# Mutating an antibody against a GIY-YIG domain-containing protein

The surface this antibody covers on its target, a GIY-YIG domain-containing protein from the Bacteroidota/Chlorobiota group, is a helical stretch and the strands beside it. Leucines, a methionine and a tyrosine sit there among negatively charged glutamates.

Target sequence: MKTKKDLKEEYKQMKFKMGIFQIRNTINGKVYIEGSINLNAIWNRHRMQLNFGVHPNLNLQNEWQEFGEENFRYEILAEIEHKENETADYNKEIKLLESMYIEELEPFEEKGYNKKIKK

Starting antibody Fv: VH: QVQLQQSGPRLVRPSQTLSLTCAISGDSSKNGLPILSWIRQSPSRGLEWLGRTPPVPPGRNDYAVSVKSRITVNPDTSRNQFTLQLNSVTPEDTALYYCARSEPVVRSGKIITFYYWGQGTLVTVSS VL: QSALTQPASVSGSPGQSITISCTGTSSDVGELDSVNWYQQHPDKAPKVLLYEVSERPSGVSSRFSGSKSGNTASLTISGLQAEDQADYHCSSKARPRTWVFGGGTKLTVL

Here is the predicted structure of the unmutated complex.
Amino acid sequence: MKTKKDLKEEYKQMKFKMGIFQIRNTINGKVYIEGSINLNAIWNRHRMQLNFGVHPNLNLQNEWQEFGEENFRYEILAEIEHKENETADYNKEIKLLESMYIEELEPFEEKGYNKKIKK
Amino acid sequence: QVQLQQSGPRLVRPSQTLSLTCAISGDSSKNGLPILSWIRQSPSRGLEWLGRTPPVPPGRNDYAVSVKSRITVNPDTSRNQFTLQLNSVTPEDTALYYCARSEPVVRSGKIITFYYWGQGTLVTVSS
Amino acid sequence: QSALTQPASVSGSPGQSITISCTGTSSDVGELDSVNWYQQHPDKAPKVLLYEVSERPSGVSSRFSGSKSGNTASLTISGLQAEDQADYHCSSKARPRTWVFGGGTKLTVL
Repeated sequence: MKTKKDLKEEYKQMKFKMGIFQIRNTINGKVYIEGSINLNAIWNRHRMQLNFGVHPNLNLQNEWQEFGEENFRYEILAEIEHKENETADYNKEIKLLESMYIEELEPFEEKGYNKKIKK
Repeated sequence: QVQLQQSGPRLVRPSQTLSLTCAISGDSSKNGLPILSWIRQSPSRGLEWLGRTPPVPPGRNDYAVSVKSRITVNPDTSRNQFTLQLNSVTPEDTALYYCARSEPVVRSGKIITFYYWGQGTLVTVSS
Repeated sequence: QSALTQPASVSGSPGQSITISCTGTSSDVGELDSVNWYQQHPDKAPKVLLYEVSERPSGVSSRFSGSKSGNTASLTISGLQAEDQADYHCSSKARPRTWVFGGGTKLTVL
């Protein structure tokens, strides 16, 4: 029988899926692209915010309410695998990969929900 | 690892449509944008990039200006293939045609452009 | 006219270093930030040597190195070997969202 301490330790050792995902409006083809060290947790957060009407991306929020959740798809674009005995900075790798997908897909304005970042 | 195998006719008559297929095998990676291109080579023009598929929907195809009005590249992810269609060919379309695949480098966020190449298909356009 | 210019040929002796240039002739290729280099032996498909100016894929010898200055990218082959005799192509992204190749350079090893 597992104790509460055993369950907490087991949870700490879990390796979460990480990588790049998109939320796609299947009606107009617009996409929102983001990377995360925990793809499941980030999707749950987005879905909760969109369903409660409190998502910070106003255009995505408006279209979620207009078209309905059933017309949006959550799709993993790339996964970054955990490497054994490696102390990689996964946040840096995810950010670099996210930037590559944003550059290639251009999910701005009429094509998507991402905001352009000026440098 | 990843291998690209081409198929299609070697002789096409003027005004017809050139159609080639590229089959992809050996891919076990989940970490990539399968950016798929067609490139041709001739003695007079050297290597010419013709077009590419988008990395994923809803991305757009990109086409070379010189063939944009005549070219279509179509992915078939269910068969791990993609095709080239070039309409209204002339003898100037005679070339060695390659398919190629670009690969992201996950750790750096860079792309190895045209990393894998098919074996090439020599297509002659002649009466 | 190609937006990328390469010398038609270069030659060198075994053990020497040689450099092949790739010069942008149009604003469409900018400052060549995305230059790639390919080696092509007779009757074979091209093989990538370098990407993003100077990066080497796994398995490519460190004898191949790349650099750029202004609108010119360079491929340097050190310790020239007989098997280096081949055609060498540069390529770059060009505006708007197209890709172009140089005319190619035939390397002869004497």

Antibody residues are marked HC (heavy chain) or LC (light chain), and unmarked residues belong to the target. Numbering runs sequentially along each chain. Every structure and outcome here is a computed prediction, untested by experiment.

## HC Leu33Ile + HC Pro104Leu

Q: True or false: this mutant is predicted to outperform the starting design.

A: False, it is predicted to underperform. Originally, HC Leu33 in CDR-H1 rests against Met100 and Tyr101, and HC Pro104 in CDR-H3 also meets Met100. The mutant has no reliable pose, and either mutation could be disturbing that shared patch.

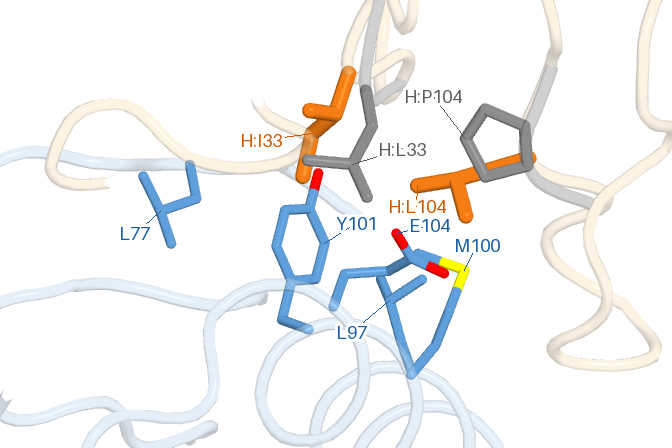
HC Leu33Ile + HC Pro104Leu overlaid on the earlier pose near Met100 and Tyr101, with old side chains gray, new ones orange and target residues blue. Each close-up shows one of several predicted models, with close polar atoms joined by dashes; a bond that most other predictions lack is treated as absent in the text.

## HC Arg52Asn

Q: Which better describes this mutant: a stronger predicted binder than the starting design, or a weaker one?

A: A weaker predicted binder. HC Arg52 in CDR-H2 forms a salt bridge with Glu104. The mutant cannot be placed with confidence, plausibly because asparagine has neither the charge nor the reach for that pairing.

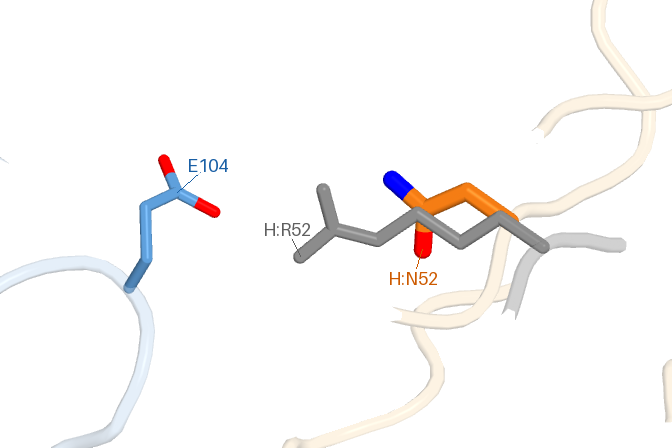
HC Arg52Asn beside target Glu104.

## HC Arg107Gln

Q: Does this mutation sacrifice binding strength?

A: Yes, predicted strength falls. HC Arg107 in CDR-H3 makes a salt bridge with Glu93, which neutral glutamine cannot reproduce. Losing that attraction may explain the result, though the mutant's position is uncertain.

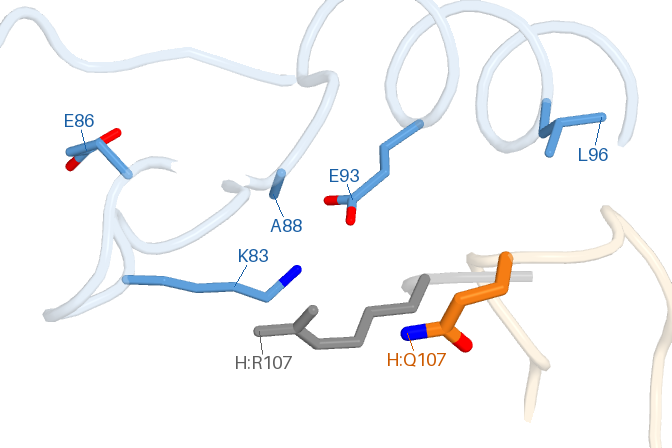
HC Arg107Gln with target Lys83, Glu86 and Glu93.

## HC Val106Asn

Q: What does this mutation do to binding?

A: It is predicted to impair binding. HC Val106 in CDR-H3 lies against Ile80. No dependable pose emerges with asparagine, whose polar amide probably makes a poor partner for that hydrocarbon side chain.

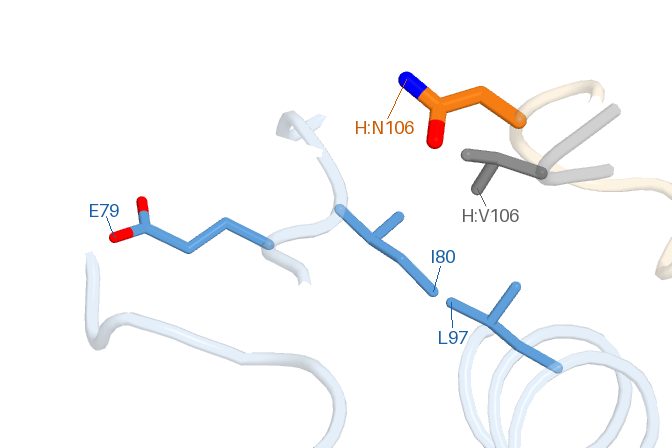
HC Val106Asn with target Glu79, Ile80 and Leu97.

## HC Val56Leu + HC Pro104Tyr + HC Gly109Leu

Q: True or false: this mutant is expected to bind better than the starting design.

A: False, it is expected to bind worse. HC Val56 in CDR-H2 contacts Leu105, HC Pro104 sits on Met100, and HC Gly109 in CDR-H3 just grazes Leu96, Leu97 and Met100. All three replacements add bulk and might crowd the helix, but without a trustworthy pose none can be singled out.

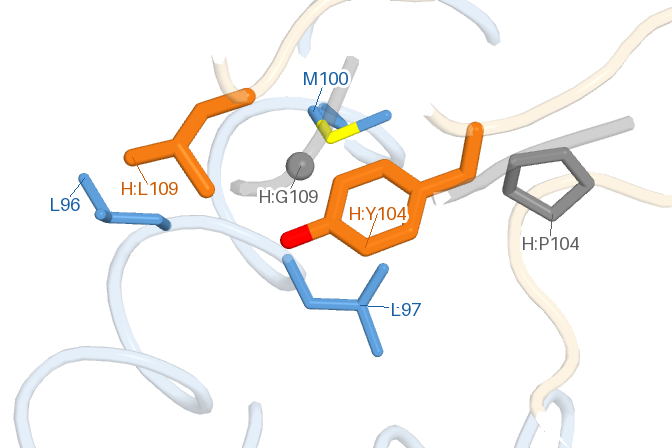
HC Gly109Leu + HC Pro104Tyr with target Leu96, Leu97 and Met100.

## HC Val106Leu

Q: Is this mutant a stronger predicted binder than the starting design, or a weaker one?

A: A stronger predicted binder, and it becomes the current lead. Leucine keeps valine's contact with Ile80 and also reaches Leu97. A longer side chain that stays nonpolar appears to fill this hydrophobic patch more fully.

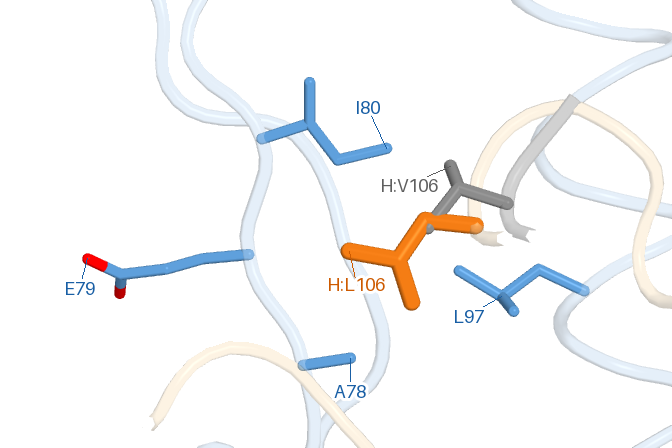
HC Val106Leu with target Ile80 and Leu97.

## HC Asn31Leu + HC Arg107His

Q: Does this pair sacrifice binding strength?

A: Yes, predicted strength drops far below the current lead's. In the lead, HC Asn31 in CDR-H1 hydrogen-bonds to the backbone of Glu79, while HC Arg107 leans on Ile80 and forms a salt bridge with Glu93. Leucine's side chain cannot hydrogen-bond, and histidine is shorter than arginine and mostly neutral. Both polar links are probably lost, although the mutant's placement is unclear.

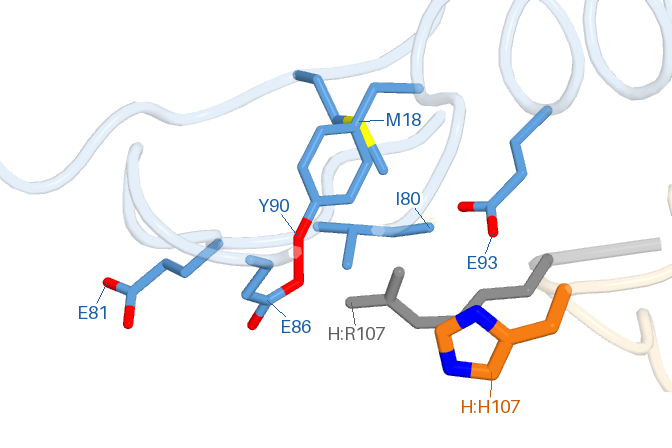
HC Arg107His overlaid on the earlier pose near target Ile80 and Glu93.

## HC Asn31Lys + HC Pro55Lys

Q: What do these two lysines do to binding?

A: They severely impair predicted binding. The antibody adopts a different pose, in which HC Lys31 has no stable partner to replace asparagine's bond to Glu79. In CDR-H2, proline's contact with Leu105 gives way to HC Lys55 touching Met100 and Glu104 and forming a salt bridge with Glu103. The new charge pair apparently cannot make up for the original arrangement.

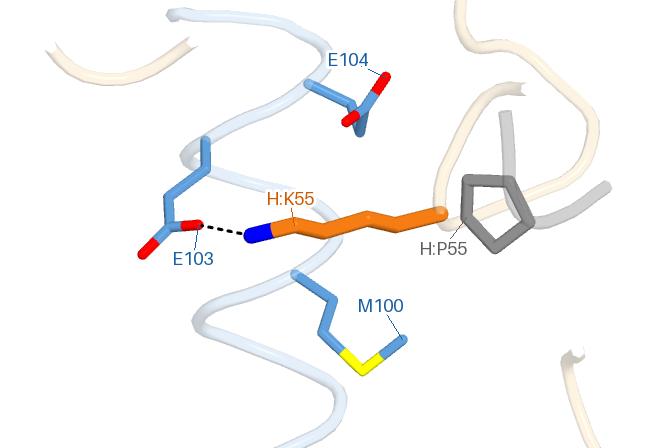
HC Pro55Lys with target Met100, Glu103 and Glu104, with the earlier antibody overlaid on the new pose.

## HC Pro104Arg

Q: True or false: this mutant is predicted to outperform the current lead.

A: False, it is predicted to underperform by a wide margin. HC Pro104 rests on Met100, and the arginine mutant finds no convincing pose. Proline restricts the backbone, so in this lead it may help hold CDR-H3 in shape, but the contacts do not settle the cause.

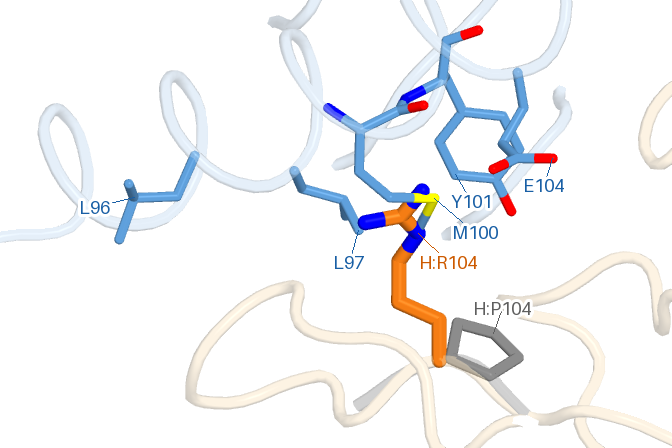
HC Pro104Arg overlaid on the earlier pose near target Leu97, Met100 and Glu104.

## HC Pro55Gln + HC Pro58Asp + HC Arg107Tyr

Q: Which better describes this mutant: a stronger predicted binder than the current lead, or a weaker one?

A: A much weaker predicted binder. In the lead, HC Pro55 meets Leu105, HC Pro58 has no consistent contact, and HC Arg107 engages Ile80 and Glu93. Removing two prolines may loosen CDR-H2, and tyrosine cannot supply the salt bridge. The mutant's pose is too uncertain to separate these explanations.

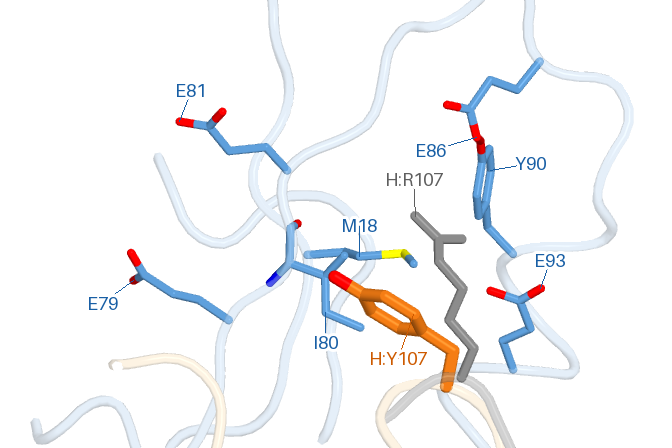
HC Arg107Tyr overlaid on the earlier pose near target Ile80, Tyr90 and Glu93.

## HC Leu106Val + HC Arg107Met

Q: Do these mutations sacrifice binding strength?

A: Yes, the predicted loss is large. The mutant yields no reliable pose, but returning to valine presumably gives up the reach of HC Leu106 to Leu97. Methionine might mimic arginine's packing against Ile80, yet it offers Glu93 no charge.

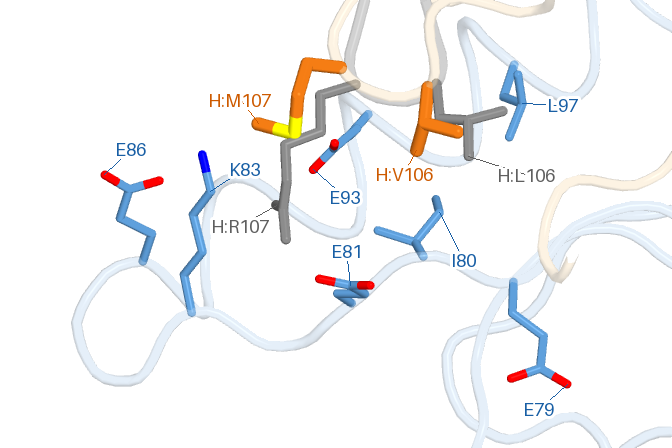
HC Leu106Val + HC Arg107Met with target Ile80, Glu93 and Leu97.

## HC Leu33Ile + HC Leu106Val + HC Gly109Ser

Q: How does this combination affect binding?

A: It is predicted to impair binding greatly. In the lead, HC Leu33 lies against Tyr101 and Glu104, with its backbone hydrogen-bonded to Tyr101. Isoleucine branches closer to the backbone and could upset that fit. Valine shortens the side chain spanning Ile80 and Leu97, and serine adds one where HC Gly109 skims the helix. Any of these could contribute, and the mutant cannot be positioned reliably.

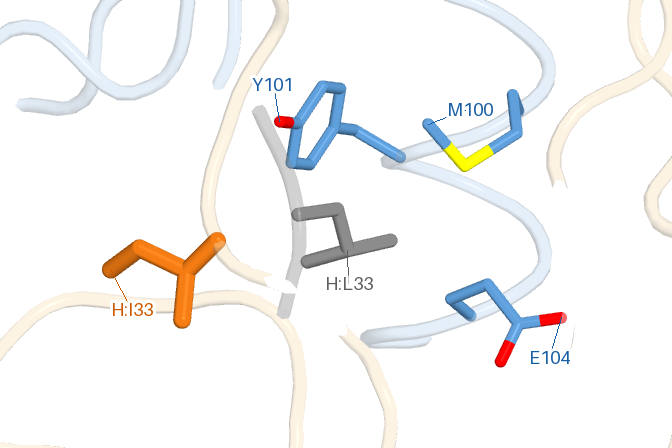
HC Leu33Ile with target Met100, Tyr101 and Glu104.

## HC Val56Thr + HC Leu106Ile + HC Arg107Thr

Q: True or false: this mutant is expected to beat the current lead.

A: False, it is expected to bind more weakly. HC Thr56 keeps the Leu77 contact that valine makes in the lead. HC Ile106 retains Leu97 but trades Ile80 for Glu93, and HC Thr107 loses the salt bridge, only brushing Lys92, Glu93 and Leu96. Elsewhere, hydrogen bonds from HC Asn31 and LC Arg97 disappear as backbone bonds from HC Lys30 and HC Gly32 appear. A looser hold on Ile80 and the missing charge pair are plausible causes.

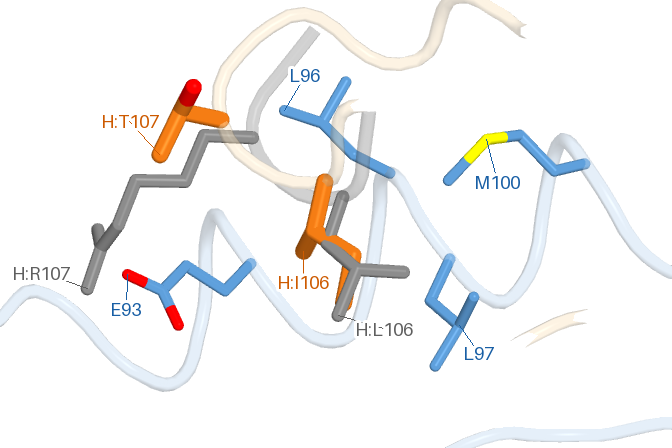
HC Leu106Ile + HC Arg107Thr near target Glu93, Leu96 and Leu97, with the earlier antibody overlaid on the new pose.

## HC Pro54Ile + HC Pro104Arg + LC Leu32Tyr

Q: Is this mutant a stronger predicted binder than the current lead, or a weaker one?

A: A stronger predicted binder, so all three mutations carry forward. HC Pro54 in CDR-H2 has no lasting contact, whereas isoleucine settles against Glu104 and Leu105. HC Arg104 keeps the Met100 contact and adds Leu97. Neither leucine nor tyrosine at LC position 32, in CDR-L1, holds on to the target.

Nearby, HC Pro57 gains a backbone hydrogen bond to Gln22 and contact with Arg24, and HC Arg60 bonds to the Leu105 backbone. The links from HC Asn31 to Glu79, HC Leu106 to Leu97 and LC Lys93 to Glu103 are lost. Since HC Pro104Arg alone fares so poorly, its effect seems to depend on its companions, perhaps through a better-seated CDR-H2.

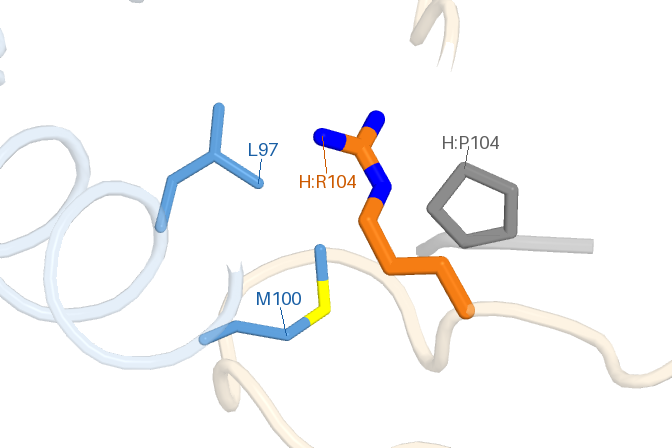
HC Pro104Arg with target Leu97 and Met100.

## HC Ser108Asp + HC Phe114Lys

Q: Does this pair cost the current lead binding strength?

A: No, predicted strength improves, and both mutations are kept. HC Ser108 only grazes Leu96, HC Phe114 has no regular partner, and neither replacement makes a persistent contact, so direct contacts do not explain the gain. The effect may come through the shape of CDR-H3, where both sit. HC Arg104 swaps its Leu97 contact for a salt bridge with Glu103, while HC Arg107 loses both its Glu93 salt bridge and an unfavorable approach to Lys83. HC Leu33 also picks up Met100, and HC Pro58 meets Arg24.

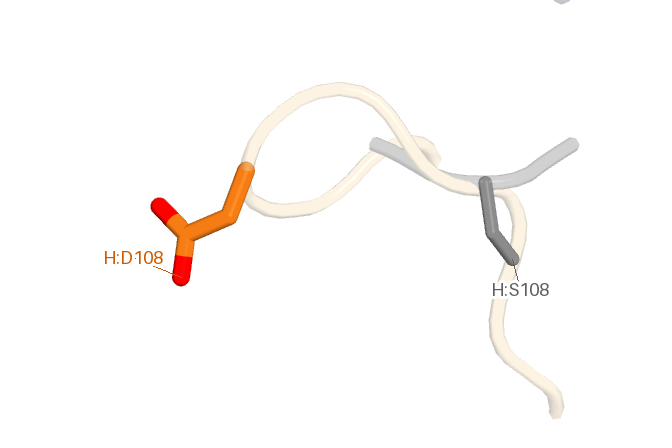
HC Ser108Asp, with the earlier antibody overlaid on the new pose and no target residue close enough to draw.

## The final design and what this target wants

The best design carries HC Pro54Ile + HC Pro104Arg + HC Val106Leu + HC Ser108Asp + HC Phe114Lys + LC Leu32Tyr. It is predicted to bind far better than the start, with a confidently modelled interface.

Final antibody Fv: VH: QVQLQQSGPRLVRPSQTLSLTCAISGDSSKNGLPILSWIRQSPSRGLEWLGRTIPVPPGRNDYAVSVKSRITVNPDTSRNQFTLQLNSVTPEDTALYYCARSERVLRDGKIITKYYWGQGTLVTVSS VL: QSALTQPASVSGSPGQSITISCTGTSSDVGEYDSVNWYQQHPDKAPKVLLYEVSERPSGVSSRFSGSKSGNTASLTISGLQAEDQADYHCSSKARPRTWVFGGGTKLTVL

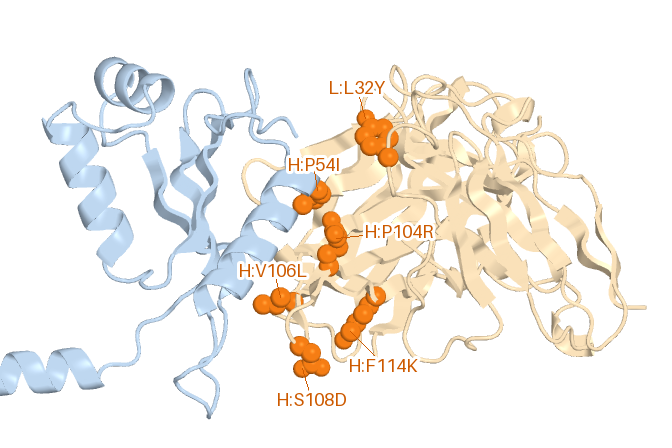
The final complex, with the target pale blue, the antibody pale orange and side chains that differ from the start as orange spheres.

The predictions favor nonpolar side chains along the target's helical face. HC Leu33 covers Met100 and Tyr101, HC Ile54 meets Glu104 and Leu105, and HC Ile111 lies on Leu96, Leu97 and Met100. Beside Ile80, HC position 106 does better with leucine than valine, and worse with asparagine. HC Val56, HC Pro57 and HC Pro58 extend the interface onto the strands around Leu77 and Arg24.

They also favor positive charges facing the glutamates. HC Arg52 pairs with Glu104, HC Arg104 with Glu103 and Glu104, and LC Lys93 and LC Arg97 with Glu106.

The predictions argue against short, neutral asparagine at HC position 52, and against introducing HC Arg104 on its own. Every mutant replacing HC Leu33, HC Pro55 or HC Gly109 also loses ground, though always alongside other mutations. Replacing HC Arg107 fares poorly each time too, even though its salt bridge is absent from the final model.